# Tuning a minibinder against aspartate 1-decarboxylase

The target was aspartate 1-decarboxylase: MRTYLKSKIHNAIVTEANLRYVGSITIDEALMEKADISEYEKVLVVDNTNGNRLETYVIKGKKKSGKICMNGGSAHLIKKGDEIIIMTFQTTDVPKKPKIIIVDKNNRFVKYTKEQLEDLKGASC

The starting minibinder was: SSPQEILEDYADDLMEVLFASAEGILSEKTALAKLRKILEKYKGDKTALVNYVEERLNVVFSAGNPEHLQYKGFLKRMVKEMRKVVKELNQ

The predicted pose of the binder on its target:
């Protein structure tokens, strides 16, 4: 078995960072549904603003709220207003095509992106 | 689901079709047929739904991402097509 990308949320904006709660990331349930992310699923979060990255688990946020909240210790590394990438992975012999979504600055769904499309060929590297 | 949540769900469905068409995944003909079906099914104010989608597209364009800006002209034209469809459906 190998580990493959399963889901990705691109360009999400952290709306709150709160040290008071248990270490987790709260994600708007509407985005979780679009990206096929479940509550308590392990995620890798990469901060495009500061270069930090961490692993944590998902808590459901209010549907259509646009909420993306870094809770507990994760709030030390990833701050309110930061742009982030949220990824989940699958360990399998039969990988499914990953679900990758792009969101706007209000964390509203914009579109799916296609890994097989040629639109990534223009990227540097 | 609240009326606002239903509006948001329909707006998401329209956004998905619009960008699929802009990126060449769907032909314009197929995209227009799908947009019509979504607009037909929505029981609320169809004009308000299209206005809301236009507002969301403007938020996307305001971010200045060249990938999205390249489709601005096409997407604005598709909004005009949706308004024509709404006029037909509201008659």
């Amino acid at each position: 078995m190998r580990t493959y990308l399963k889901s990705k949320i691109h360009n999400a904006i952290v709306t709150e960072a709160n040290l008071r709660y248990v270490g987790s990331i709260t994600i708007d349930e509407a985005l979780m549904e679009k990206a096929d992310i479940s509550e308590y699923e392990k995620v890798l979060v990469v901060d495009n603003t500061n270069g930090n990255r961490l692993e944590t688990y998902v808590i459901k946020g209010k549907k259509k709220s646009g909420k993306i909240c870094m809770n507990g210790g994760s709030a030390h590394l990833i701050k309110k207003g930061d742009e982030i990438i949220i990824m989940t992975f699958q360990t399998t012999d039969v990988p499914k095509k990953p679900k990758i979504i792009i969101v706007d600055k209000n964390n509203r769904f914009v579109k799916y992106t296609k890994e097989q499309l040629e639109d990534l060929k223009g990227a540097s590297c | 689901s609240s009326p606002q949540e239903i509006l948001e769900d329909y707006a998401d469905d329209l956004m998905e079709v619009l960008f699929a068409s802009a990126e060449g995944i769907l032909s314009e003909k197929t995209a227009l047929a799908k947009l019509r079906k979504i607009l037909e099914k929505y029981k609320g104010d169809k004009t308000a739904l299209v206005n809301y989608v236009e507002e969301r597209l403007n938020v996307v364009f305001s971010a200045g991402n060249p990938e999205h800006l390249q489709y601005k002209g096409f997407l604005k034209r598709m909004v005009k097509e949706m308004r024509k469809v709404v006029k037909e459906l509201n008659q």

No experiment backs the structures or binding outcomes below, all of which are computed predictions.

## Helices 3 and 1 along the target's strand

The first mutant, V60→A in the binder's helix 3, was predicted to bind worse than the starting design. V60 had rested against V110, a hydrophobic strand residue of the target, whereas the alanine version could not be placed on the target with confidence. That left no reliable contacts to compare, though removing two methyl groups plausibly left a gap beside the target's valine. The starting design remained the running best.

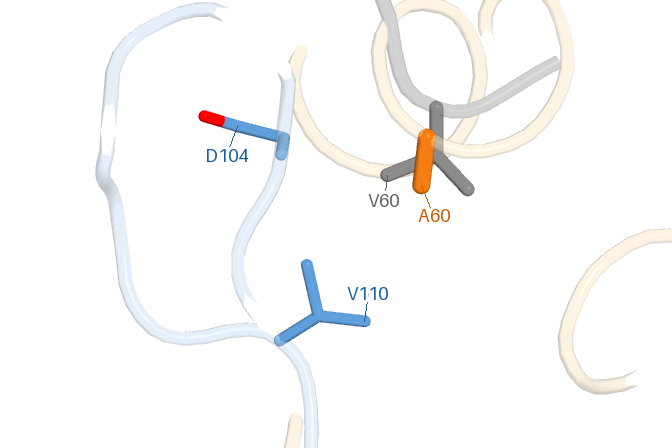
V60→A near target D104 and V110, with the old side chain in gray, the new one in orange and the target's residues in blue, as in the other close-ups. The close-ups each come from a single predicted structure, whose polar contacts are dashed; the discussion ignores those that don't recur across predictions.

With F19→W in helix 1, the binder was predicted to bind better. Both rings lay against target V110 and K111, and the binder's E67 lost its salt bridge to K111, so the contacts alone did not explain the gain. Tryptophan's larger ring may have covered more of the valine and of the lysine's hydrocarbon stem. This mutant became the running best.

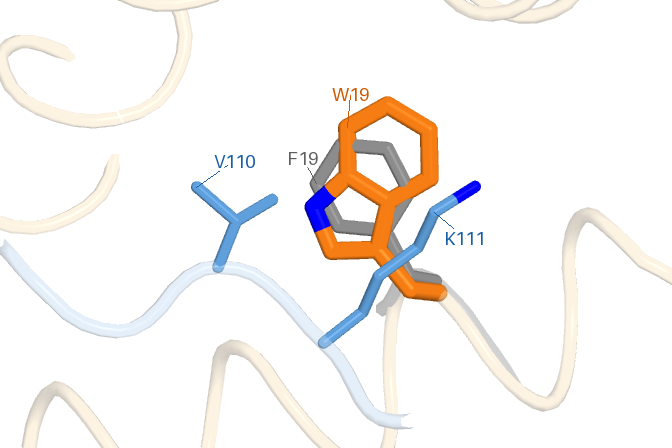
F19→W beside target V110 and K111.

E16→I, a turn earlier in helix 1, was also predicted to bind better. The glutamate had touched only Y112 of the target, while isoleucine reached both F109 and Y112. A nonpolar side chain probably suited these aromatic neighbors better than a carboxylate, which is costly to shield from water. Elsewhere, binder D12 gained a salt bridge to target K34, and binder A20 and I25 came against target L117. I16 was carried forward with W19.

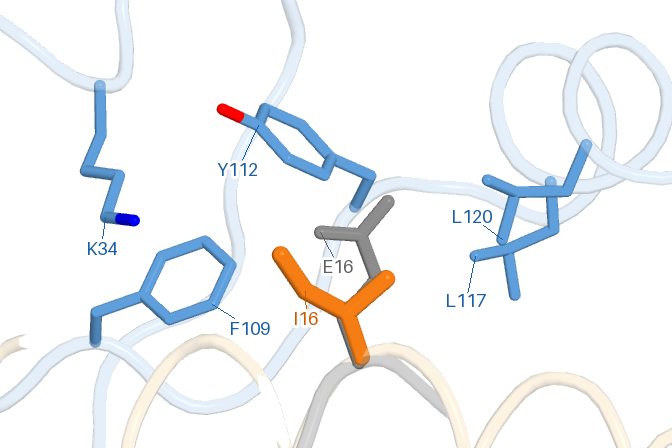
E16→I with target K34, F109, Y112, L117 and L120, the old binder laid onto the new pose.

Next door, M15→I was predicted to bind worse than the running best. Methionine had packed against target V110, but isoleucine only grazed it. Although both are hydrophobic, isoleucine is shorter and branches close to the backbone, so it likely lacked the reach needed here. M15 stayed.

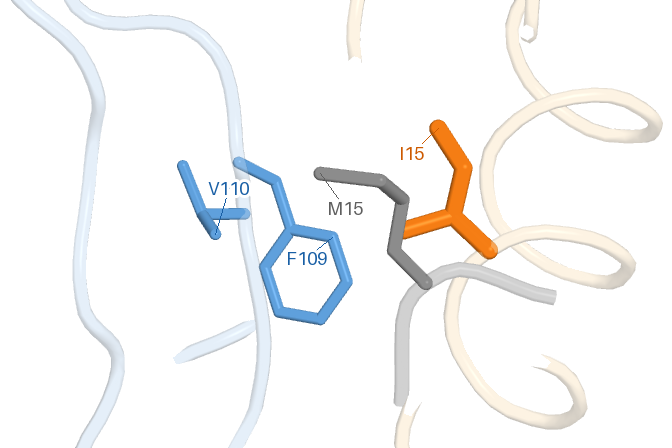
M15→I near target F109 and V110.

## Around the target's K111 and K105

Predicted binding was about the same for E23→D, at the end of helix 1. Aspartate kept the salt bridge that glutamate had made with target K111. A lysine side chain is long and flexible, which may have let it meet an acid one carbon shorter. The running best kept E23.

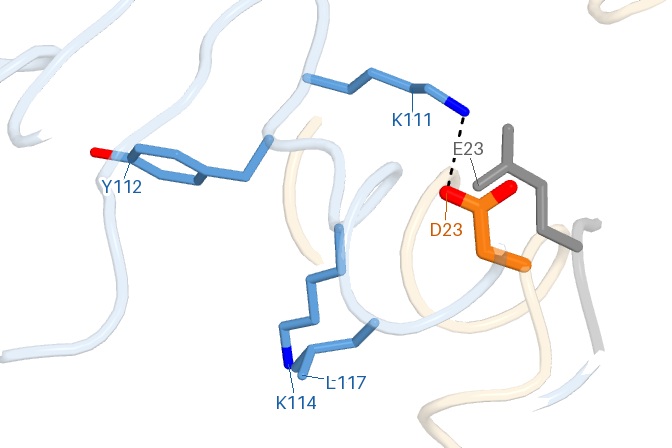
E23→D with target K111, Y112, K114 and L117.

The double mutant G24→N/A63→E was predicted to bind better. Position 24, in the loop after helix 1, made no lasting target contact as either residue. In helix 3, A63 had made none either, but E63 lay against target D104 and K105 and hydrogen-bonded to the K105 backbone. The longer polar side chain reaching this target loop was the more visible explanation, but neither change was tested alone, so the gain belonged to the pair. Both entered the running best.

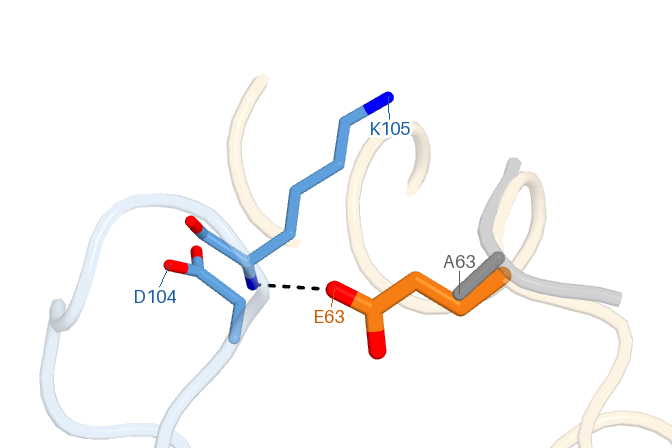
The A63→E change beside target D104 and K105.

E23→I was predicted to bind far worse. In the running best, E23 formed its salt bridge with target K111 and also leaned on K114, while isoleucine held no consistent contact with the target. Since aspartate had been tolerated, the likely problem was losing a negative charge next to these lysines. The change was dropped.

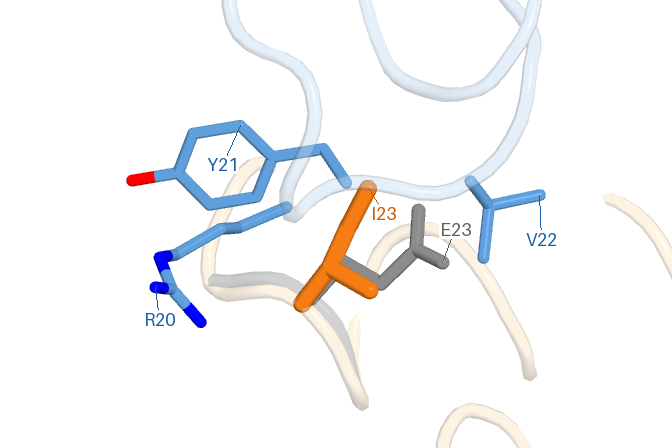
E23→I with target R20, Y21 and V22, the old binder laid onto the new pose.

For W19→T, the prediction was worse binding. Threonine still touched target K111 but no longer reached V110. Binder E5 picked up a contact with target K64, and binder E67 regained its salt bridge to K111, without making up the difference. With tryptophan already ahead of phenylalanine, this suggested that position 19 benefited from a broad side chain spanning both strand residues. W19 was retained.

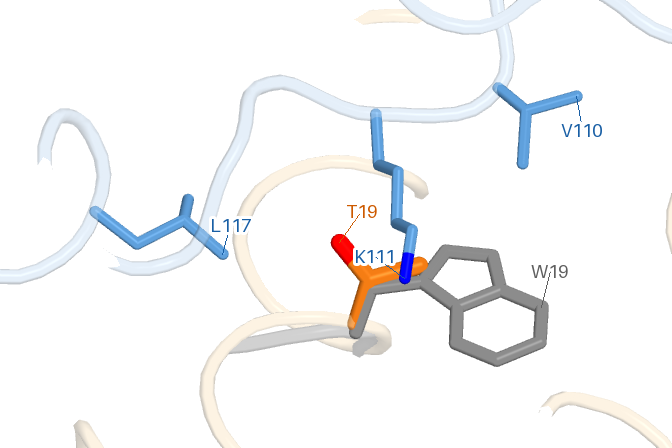
W19→T with target V110, K111 and L117, the old binder laid onto the new pose.

The mutant E23→W was predicted to bind far worse than the running best. It gave up the glutamate that had engaged target K111 and K114, and no trustworthy pose emerged, so the tryptophan's contacts could not be read. Bulk may have contributed, but the simplest inference across D, I and W was that this position needed an acid. E23 stayed again.

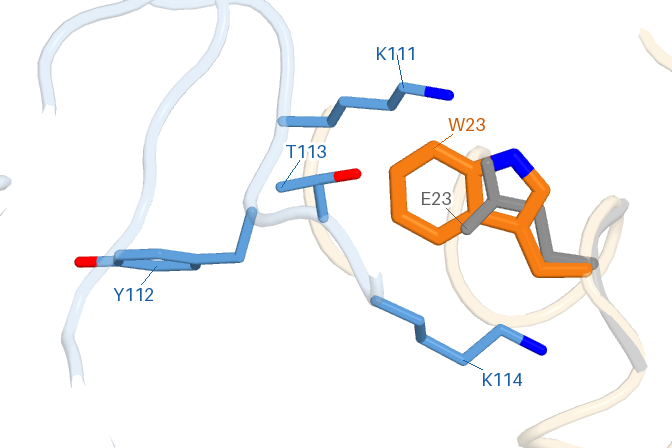
E23→W with target K111, Y112, T113 and K114, the mutant laid onto the earlier design's pose.

## Around the target's R108, F109 and K64

In helix 3, R56→Y was predicted to bind far worse. Arginine had lain along target R108 and hydrogen-bonded to the F109 backbone. Tyrosine packed against both residues and hydrogen-bonded to both backbones. New links also appeared from binder D9 to target K63, binder W19 to the target V110 backbone, and binder Y52 to target R108.

However, binder M15 came off target V110, and binder V59 came off target D104 and K105. The rigid ring may have shifted the binder, trading useful packing for polar contacts that must compete with water. A busier interface was not necessarily a better one, and R56 was kept.

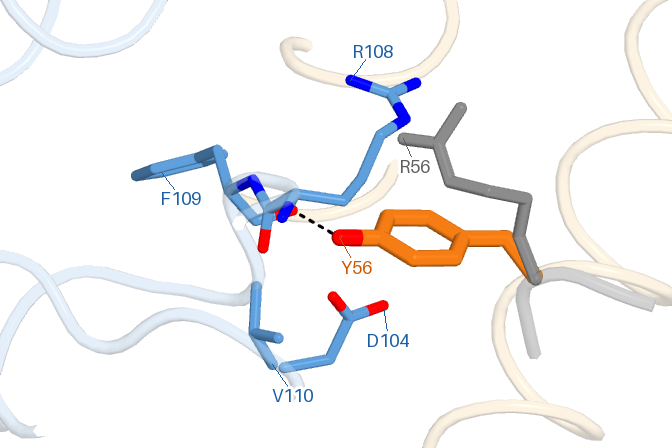
R56→Y with target D104, R108, F109 and V110.

Back in helix 1, I16→M was predicted to bind worse. Methionine touched target Y112 but lost F109, and the salt bridge from binder D12 to target K34 disappeared, much as with the original glutamate. Hydrophobicity alone was evidently not enough, and isoleucine's compact, branched shape seemed to fit the aromatic pair better than either longer chain. This reversed the preference seen at position 15. The running best kept I16.

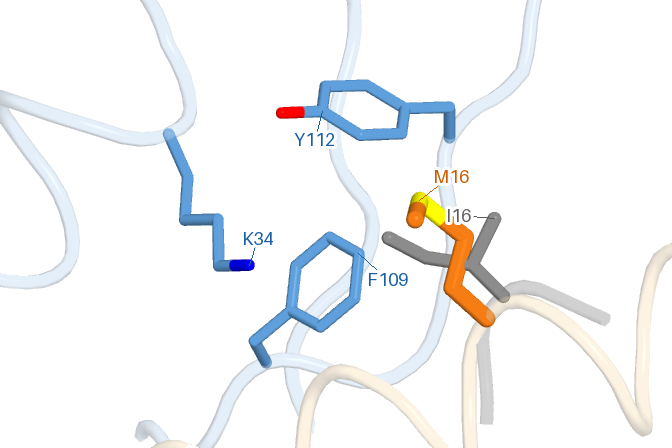
I16→M with target K34, F109 and Y112.

Combining D9→P/E63→A gave a mutant predicted to bind far worse. In helix 1, proline lost the salt bridge that D9 had made with target K64, and binder D12 lost its own bridge to that lysine. In helix 3, alanine gave up the packing on target D104 and K105 and the backbone hydrogen bond, although binder S62 gained a hydrogen bond to K105. Proline also tends to distort a helix, since it lacks the backbone NH. Either change could have caused the decline, and neither was carried forward.

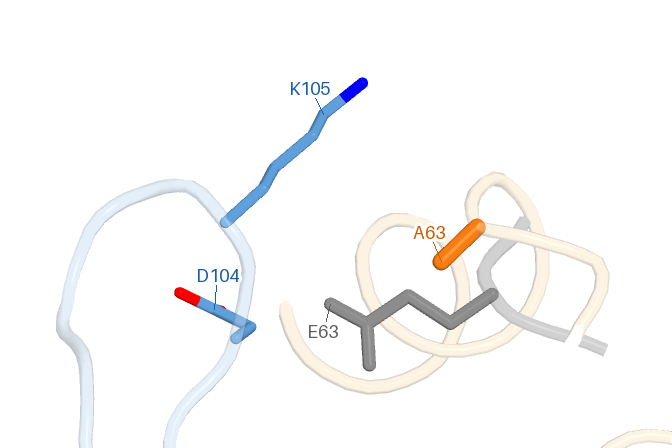
The E63→A change beside target D104 and K105.

E8→D in helix 1 left predicted binding essentially unchanged. Both acids rested against target K64, although binder R56 lost its packing on target R108 in the mutant. Keeping the charge and the lysine contact apparently mattered more than the exact side-chain length. E8 remained.

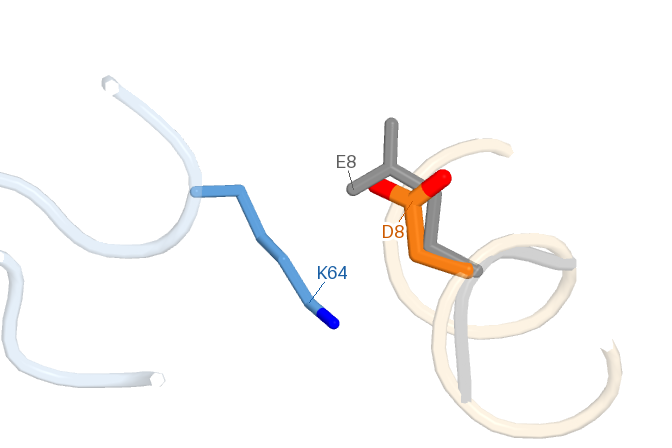
E8→D beside target K64, the old binder laid onto the new pose.

## Helix 4, the start of helix 1 and the following loop

The charge reversal E67→R in helix 4 was predicted to bind about as well as the running best. E67 had paired with target K111 in the starting design, but by this stage it had no stable target contact, and arginine found none. That probably explained why the charge mattered so little. The change was not adopted.

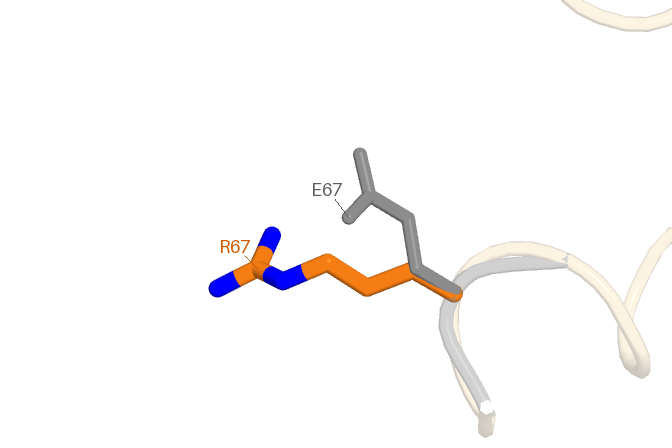
E67→R, the old binder laid onto the new pose, with no target residue close enough to draw.

I6→V/M78→Q, in helices 1 and 4 respectively, made no real difference to predicted binding. Neither position held a contact with the target before or after, consistent with both lying outside the interface. This said little about how the pair might affect the binder's own stability. I6 and M78 stayed.

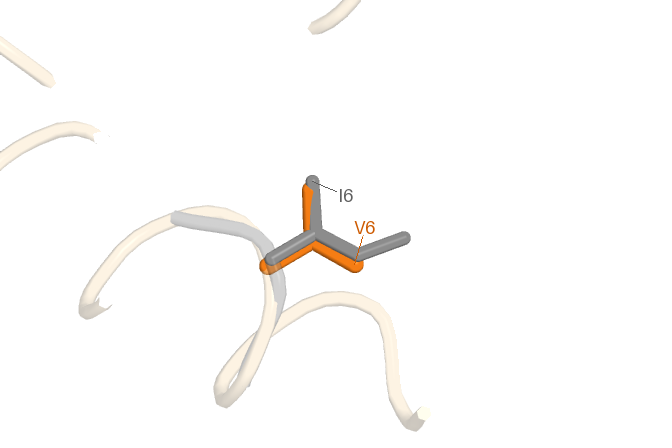
The I6→V change, with no target residue close enough to draw.

The loop mutant I25→M was predicted to bind neither better nor worse. Isoleucine only brushed target K114 in the running best, while methionine packed against it. Extra contact with a flexible lysine in a target loop may simply have been worth little. I25 was kept.

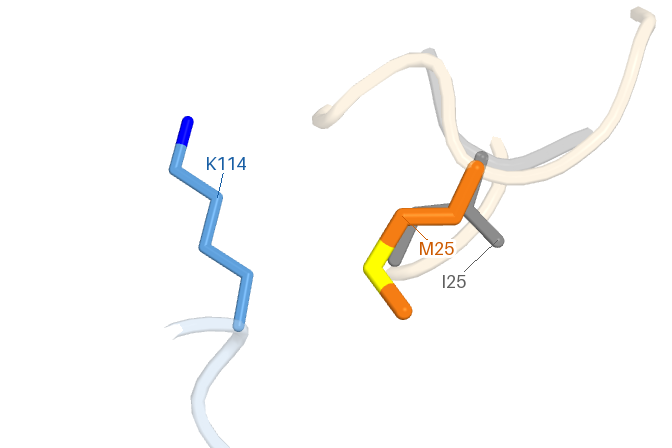
I25→M beside target K114.

## The whole interface

The overall best carried E16→I/F19→W/G24→N/A63→E. It was predicted to bind far better than the starting design, with a confidently modelled interface.

Its sequence was: SSPQEILEDYADDLMIVLWASAENILSEKTALAKLRKILEKYKGDKTALVNYVEERLNVVFSEGNPEHLQYKGFLKRMVKEMRKVVKELNQ

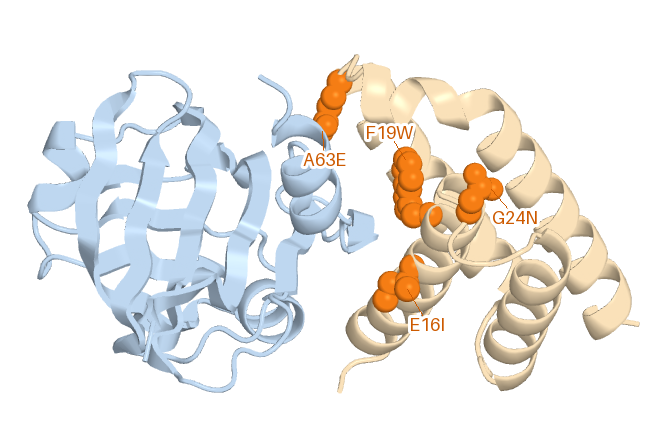
The final complex, with the target in pale blue, the binder in pale orange and the side chains that differ from the start as orange spheres.

The predictions favored closely fitted nonpolar side chains over the target's F109 to Y112 stretch. Around target V110, that meant the binder's long M15, broad aromatic W19 and V60, while target F109 and Y112 were best served by the branched I16. Smaller residues at binder positions 19 and 60 fared worse, as did swapping methionine and isoleucine at 15 or 16.

Around that patch, the predictions favored acids facing the target's lysines. The clearest case was binder position 23, where glutamate or aspartate paired with target K111 and the nonpolar replacements were heavily penalized. Binder E8, D9 and D12 met target K64, with D12 also reaching K34, though only position 8 was varied alone. On helix 3, the favored arrangement had R56 at the target F109 backbone, with V59 and E63 against the target's D104–K105 loop; the support for E63 came only from paired changes.

The models argued against removing the charge at binder position 23, putting tyrosine at 56, or combining proline at 9 with alanine at 63. The changes tried at 6, 25, 67 and 78 offered no predicted gain, and added contacts were no guarantee of improvement when existing packing was lost.